# Fitting a helical minibinder to Cas_VVA1548

This site on the putative CRISPR-associated protein Cas_VVA1548, from Methanomicrobiales, posed a mixed chemical problem. It consisted mostly of loops, with greasy methionines among charged side chains and polar backbone groups, which are costly to bury without partners.

Target sequence: MREMIYLVTRHNGAIEWLRAKGYDGMAEPHLERDQIAGGNLYIGVLPIPMVKEILDAGSRFFLLVLPDLASGQRGQEMTPEEMDRAGAHLLEVKRIEMVPVDS

Starting 75-residue binder: MTAAEIIKELRALVEELKEAEDWDEEKLKKIKSLKAKIKAAAKKFLDDKKAKKELFKLYDELSQIRDNYDDYMAQ

A model of the two together, with the target as the first chain:
Amino acid sequence: MREMIYLVTRHNGAIEWLRAKGYDGMAEPHLERDQIAGGNLYIGVLPIPMVKEILDAGSRFFLLVLPDLASGQRGQEMTPEEMDRAGAHLLEVKRIEMVPVDS
Amino acid sequence: MTAAEIIKELRALVEELKEAEDWDEEKLKKIKSLKAKIKAAAKKFLDDKKAKKELFKLYDELSQIRDNYDDYMAQ
Repeated sequence: MREMIYLVTRHNGAIEWLRAKGYDGMAEPHLERDQIAGGNLYIGVLPIPMVKEILDAGSRFFLLVLPDLASGQRGQEMTPEEMDRAGAHLLEVKRIEMVPVDS
Repeated sequence: MTAAEIIKELRALVEELKEAEDWDEEKLKKIKSLKAKIKAAAKKFLDDKKAKKELFKLYDELSQIRDNYDDYMAQ
């Protein structure tokens, strides 16, 4: 296996969508910082500091852009086709530069 | 051990974990331990496409169990 793919989202429809796009990986909806390692691909939604840690470790990160869903859709799962129609897509985060801000 | 033998053992442990009704720190520790074993097996059987598919399925099931635990604790 050249790289391990981790699907870091809690949405089952998003997991199915990613796998339909050819991103076959382990679903890790609650990724913890001690699980971050180099040589991997992480796909999903994570706080900026965790994404920077992924990049610093020598891994790649694809941001899953999800449409802004109406509140009445809570608890429903979208099919991959519904995800596509709603505009789901991926953006690779290549670099994050952060500098301290005075307190 | 062969890939099939390792996967059979891991499947049994995952099923046992699914049947446990208690939600405690020991269950979380077991989830983490099994996830680590699955990752190690996936690396060991790098070229075995069938084995990797089953290992990823086991990993998904563990993640779902972990996800259910968070929902339970939020009640």

All structures and binding effects were computed rather than measured. Each variant was compared with its parent, the best design so far, and only improvements were carried forward. Mutations were always in the binder.

## 1. Tyr59 to Leu, Asp60 to Phe

On helix 3, Tyr59 touched target Met26 and hydrogen-bonded to Glu28, while Asp60 bound target Arg19 and the Ala27 backbone. The model suggested that the pair likely diminished binding. No reliable pose emerged, and neither mutation could be blamed alone.

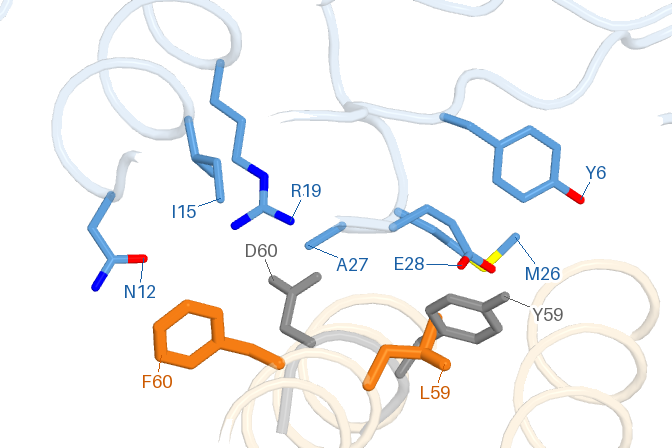
Tyr59 to Leu and Asp60 to Phe, with old side chains gray, new ones orange, and target residues including Arg19 and Glu28 blue. The close-ups each come from a single predicted structure, whose polar contacts are dashed; the text counts only contacts that most of the models share.

## 2. Asp60 to Met

Asp60, salt-bridged to target Arg19, now changed alone. The variant was predicted to be an equally effective binder. Met60 rested against target Ala27, and binder Lys43 reached target Met4, perhaps offsetting the lost polar bonds.

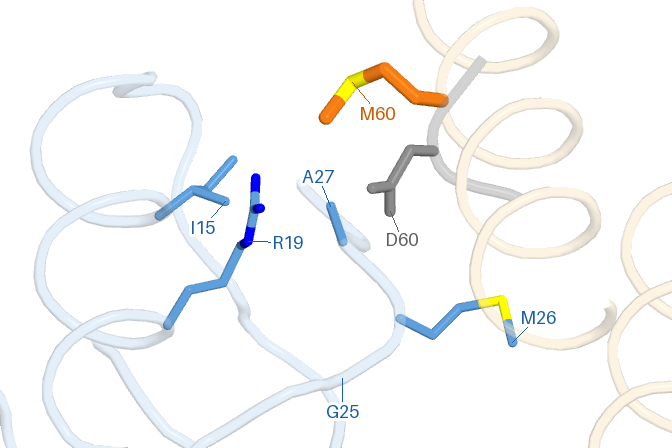
Asp60 to Met, with target Arg19 and Ala27.

## 3. Asp71 to Gln

Asp71, late in helix 3, had no lasting target contact. The modelled variant probably bound about equally well. Gln71 also stayed free, although binder Tyr59 gained contact with target Ala27.

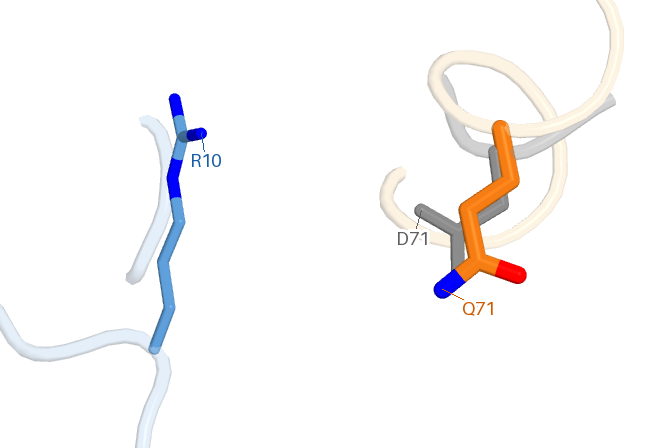
Asp71 to Gln, with target Arg10.

## 4. Lys32 to Glu, Ser63 to Phe

Lys32 on helix 2 paired with target Glu32, while Ser63 on helix 3 touched target Pro29 and hydrogen-bonded to the Ala27 backbone. With both mutations introduced, predicted binding was essentially unchanged. The pose shifted, the salt bridge vanished and binder Asp60 lost its backbone bond. Phe63 lay against target Pro29, possibly compensating.

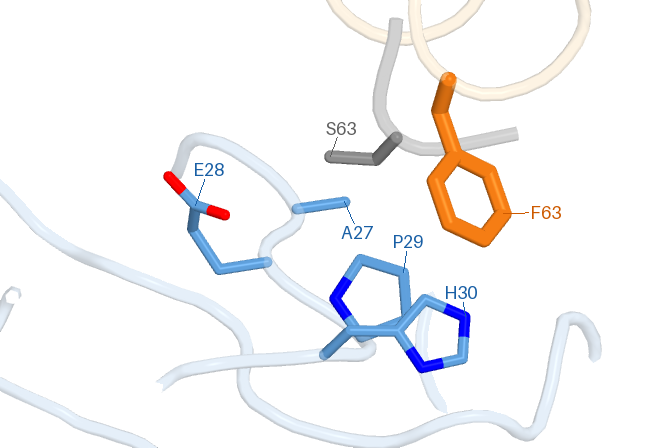
Ser63 to Phe, with target Ala27 and Pro29.

## 5. Phe56 to Trp, Tyr59 to Phe

Phe56 on helix 3 covered target Asp24, Gly25 and Met26, while Tyr59 met target Met26 and Glu28. By the model's reckoning, this variant matched the parent. Trp56 contacted target Arg19 and Gly25, and Phe59 kept its packing without the hydrogen bond. New contacts from binder Ile38 and Arg66 may have balanced the losses.

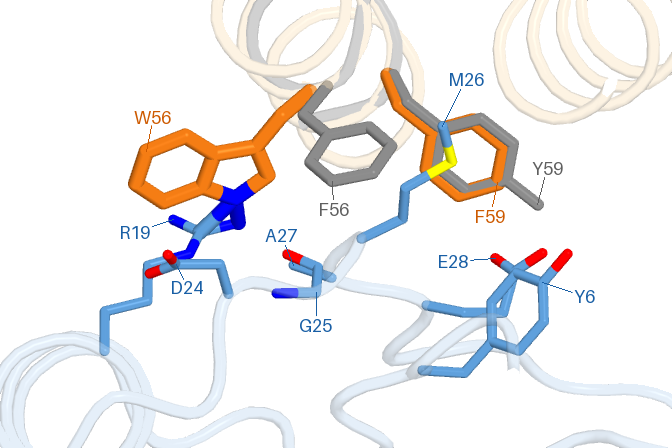
Phe56 to Trp and Tyr59 to Phe, with target Arg19, Gly25 and Met26.

## 6. Lys35 to Arg, Phe56 to Tyr

Lys35 on helix 2 paired with target Glu28, and Phe56 lay across target Asp24 to Met26. The computed interface bound better, making this variant the parent.

Both replacements kept their partners. Binder Lys43 reached target Met4 and binder Lys52 paired with target Asp24, while binder Asp60 and Ser63 released the target's Ala27 backbone. The added contacts may explain the gain, but neither mutation was isolated here.

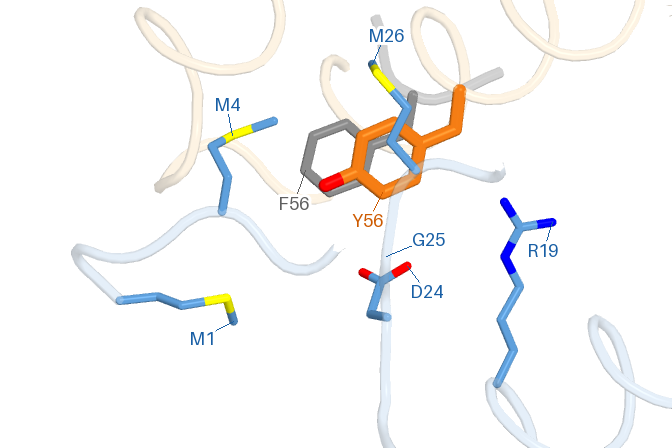
Phe56 to Tyr, with target Asp24, Gly25 and Met26.

## 7. Leu46 to Met

Leu46, in a binder loop, touched target Arg2 and Met4. According to the model, the mutation likely had no effect on binding. Methionine kept both contacts, consistent with a swap between similarly sized hydrophobic residues.

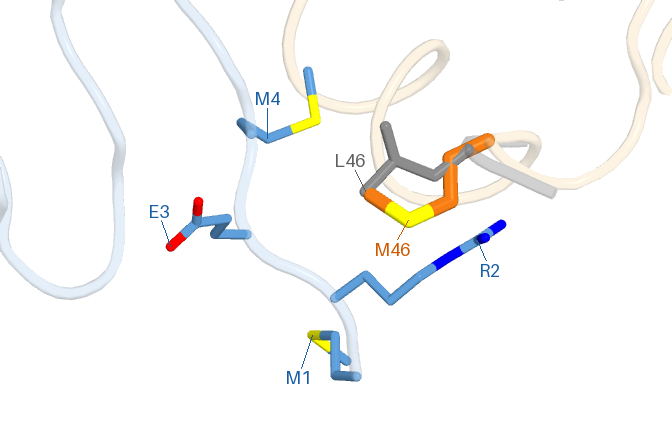
Leu46 to Met, with target Arg2 and Met4.

## 8. Ala42 to Trp, Asp60 to Trp

Ala42 on helix 2 grazed target Met4 and Met26, and Asp60 paired with target Arg19. This variant was predicted to be a far weaker binder. It could not be placed confidently, so crowding by the bulky rings was only a plausible explanation.

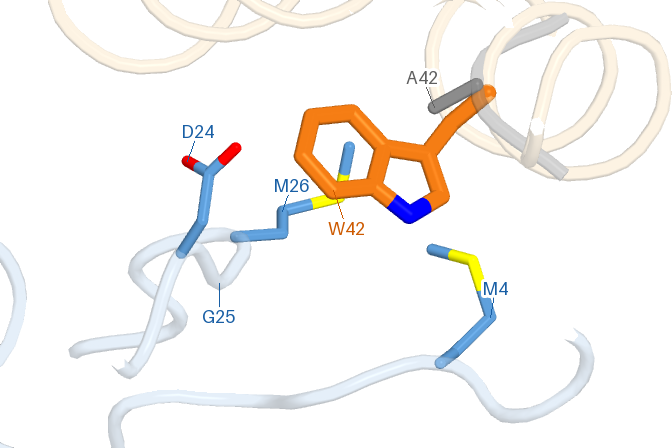
Ala42 to Trp laid onto the parent's pose, with target Met4 and Met26.

## 9. Tyr56 to Arg

Tyr56 covered target Asp24, Gly25 and Met26. The modelled variant probably bound worse. Its pose was uncertain, but Phe, Tyr and Trp had all been accommodated here, suggesting that this loop preferred a flat ring to a flexible, charged chain.

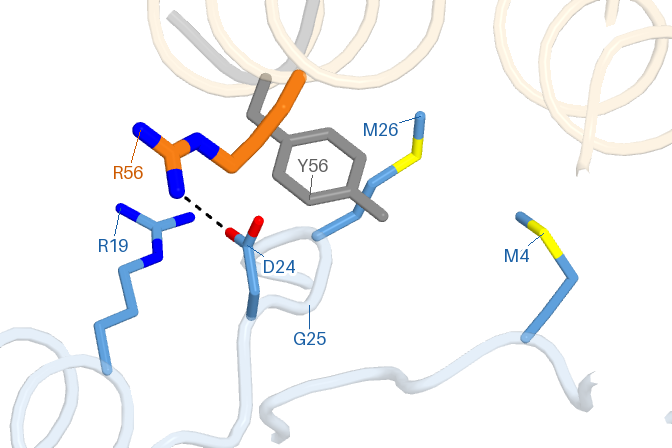
Tyr56 to Arg, with target Asp24, Gly25 and Met26.

## 10. Lys43 to Gln

Lys43 on helix 2 leaned on target Met4. When glutamine was introduced, predicted binding stayed essentially unchanged. Gln43 kept that contact and hydrogen-bonded to the target's Arg2 backbone, perhaps only repaying the cost of displacing water.

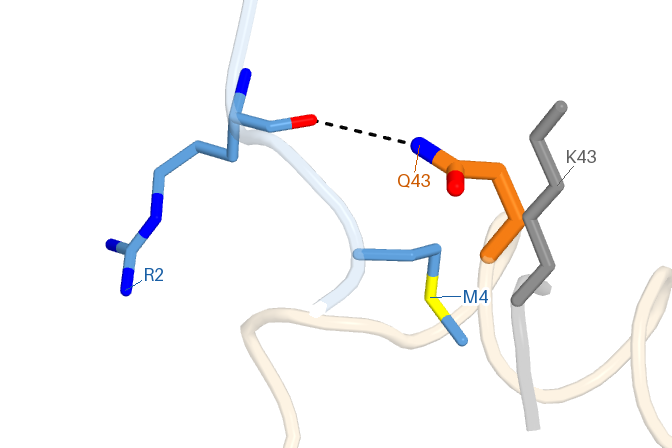
Lys43 to Gln, with target Arg2 and Met4.

## 11. Lys39 to Ile, Asp60 to Gln

Lys39 on helix 2 lay against target Tyr6 and Met26, and Asp60 paired with target Arg19. The model judged this variant as good a binder as the parent. Ile39 made only glancing contacts, Gln60 touched target Ala27, and the salt bridges from binder positions 52 and 60 disappeared. Binder Ser63 regained its backbone bond, possibly compensating in part.

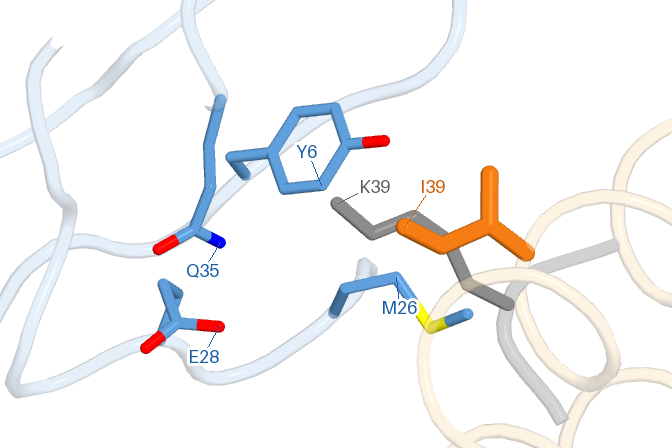
Lys39 to Ile, with target Tyr6 and Met26.

## 12. Asp67 to Ser

Asp67 on helix 3 hydrogen-bonded to target His30. The variant's computed interface bound no differently. Ser67 made no persistent contact, suggesting that the bond had contributed little.

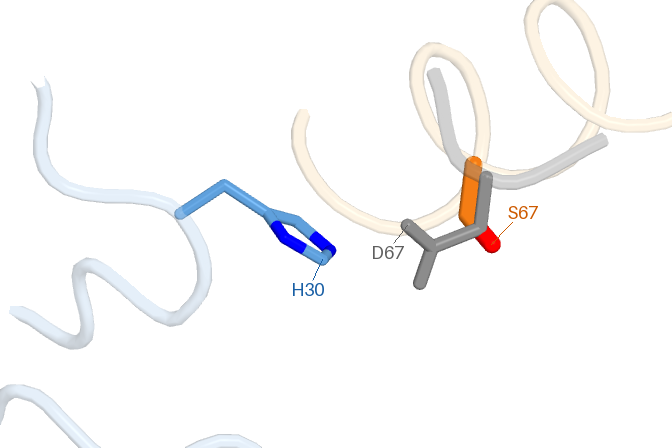
Asp67 to Ser, with target His30.

## 13. Lys39 to His, Ala42 to Trp

Lys39 contacted target Tyr6 and Met26, while Ala42 brushed target Met4 and Met26. From what the model said, the pair likely diminished binding greatly. No dependable pose resulted. Trp42 was shared with variant 8, hinting at limited room there, though it was never tested alone.

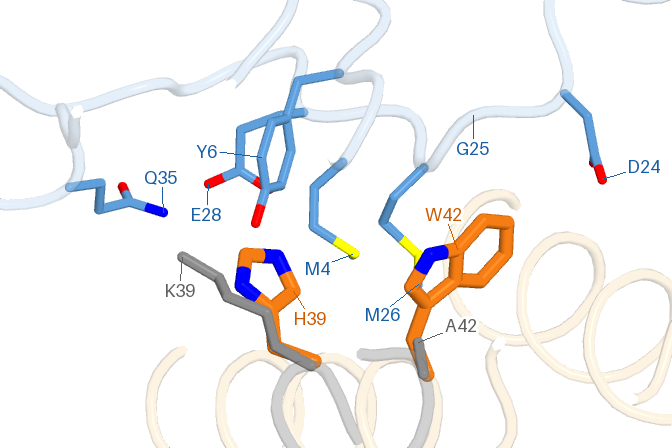
Lys39 to His and Ala42 to Trp, with target Met4, Tyr6 and Met26.

## 14. Lys52 to Arg

Lys52 on helix 3 formed a salt bridge with target Asp24. The variant was predicted to be a stronger binder and became the parent. Arg52 kept the same partner. Its guanidinium group can engage both carboxylate oxygens, which may have improved the pairing.

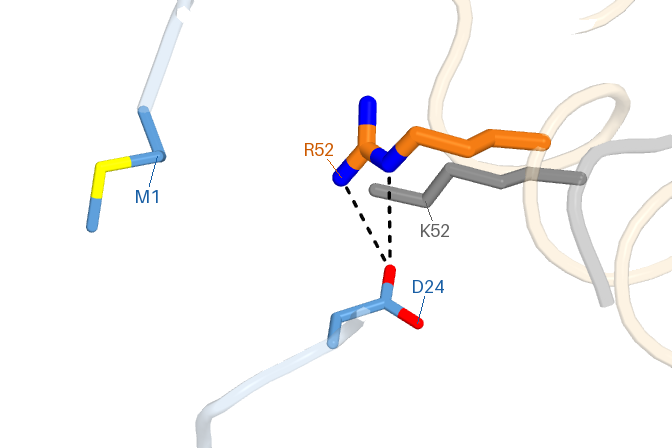
Lys52 to Arg, with target Met1 and Asp24.

## 15. Arg35 to Lys

Arg35 paired with target Glu28. In the model, the variant probably bound about equally well, so arginine stayed. Lysine preserved the bridge, suggesting that either cation served. Binder Arg66 gained contact with target His30, while binder Asp47 lost a bridge to target Arg2.

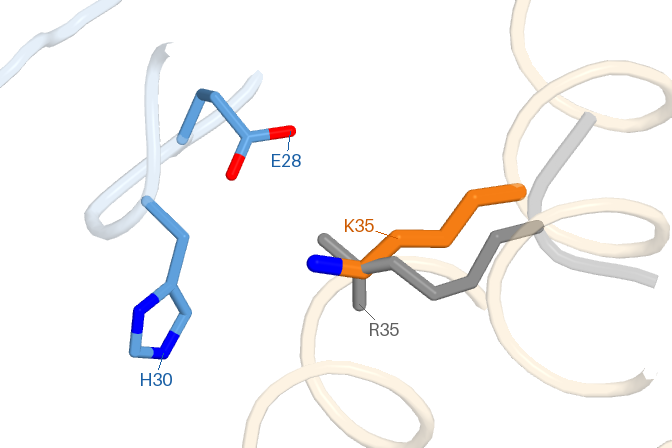
Arg35 to Lys, with target Glu28 and His30.

## 16. Tyr59 to Ser

Tyr59 sat against target Met26 and Glu28, hydrogen-bonding to the latter. The predicted interface bound better, and this variant became the parent.

Ser59 touched only target Met26, and binder Arg35 now bonded to the target's Ala27 backbone. Removing the ring may have opened that approach. Binder Arg66 also met target His30, while binder Arg52 came near target Arg2, a potential repulsion.

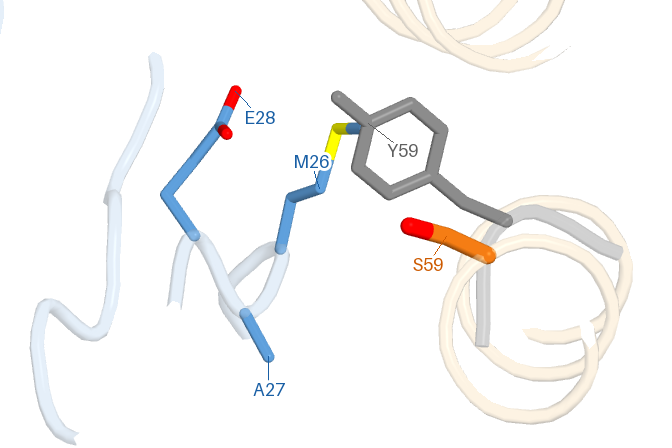
Tyr59 to Ser, with target Met26, Ala27 and Glu28.

## 17. Arg35 to Lys, Ser63 to Asn

Arg35 engaged target Glu28 and the Ala27 backbone, while Ser63 only skimmed target Pro29. When both mutations were introduced, predicted binding improved greatly, and both were kept.

Lys35 retained arginine's partners. Asn63 settled against target Pro29 and hydrogen-bonded to the Ala27 backbone, plausibly because its amide reached farther than serine's hydroxyl. Variant 15 pointed toward Asn63 as the main contributor, but it had tested Lys35 in a different parent.

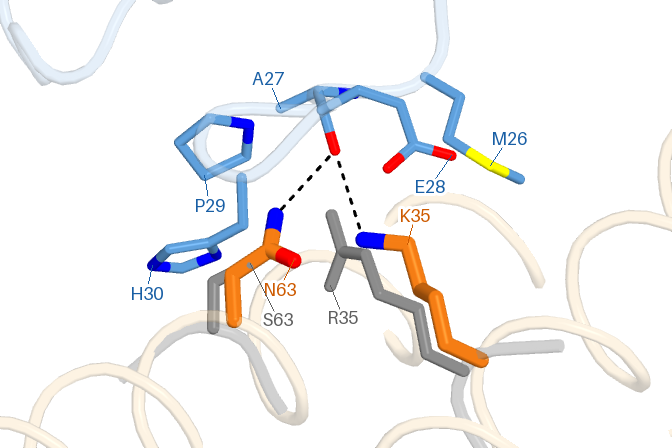
Arg35 to Lys and Ser63 to Asn, with target Ala27, Glu28 and Pro29.

## What the predictions favored

Variant 17 was the best overall, with a confidently modelled interface and far better predicted binding than the start. It carried Arg52, Tyr56, Ser59 and Asn63, with position 35 back at lysine.

Final sequence: MTAAEIIKELRALVEELKEAEDWDEEKLKKIKSLKAKIKAAAKKFLDDKKARKELYKLSDELNQIRDNYDDYMAQ

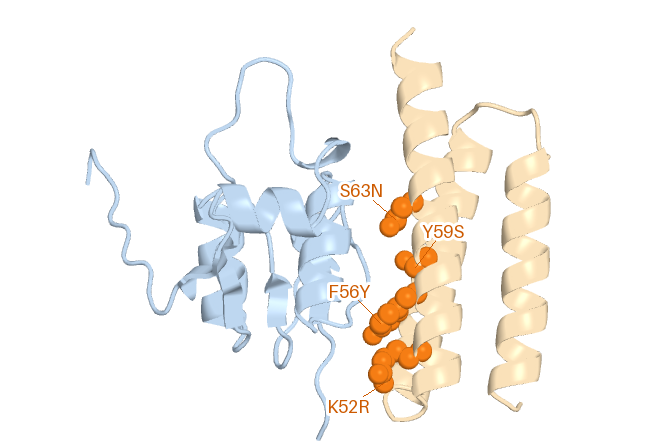
The final complex, with the target pale blue, the binder pale orange and side chains differing from the start as orange spheres.

The predictions favored a binder built around the target loop from Asp24 to Pro29. That meant arginine at binder position 52 for target Asp24, a cation at 35 for target Glu28, and an aromatic ring at 56, tyrosine in the best design, over target Gly25 and Met26. They also favored a small serine at 59 and, alongside Lys35, an asparagine at 63 reaching the target's Ala27 backbone.

Binder positions 39, 43 and 46 supplied packing around target Met4 and Tyr6 and tolerated some substitution, as did 60 and 67. The changes to avoid were arginine at 56, probably tryptophan at 42, and possibly aromatics at 60, although the last two were seen only in double mutants.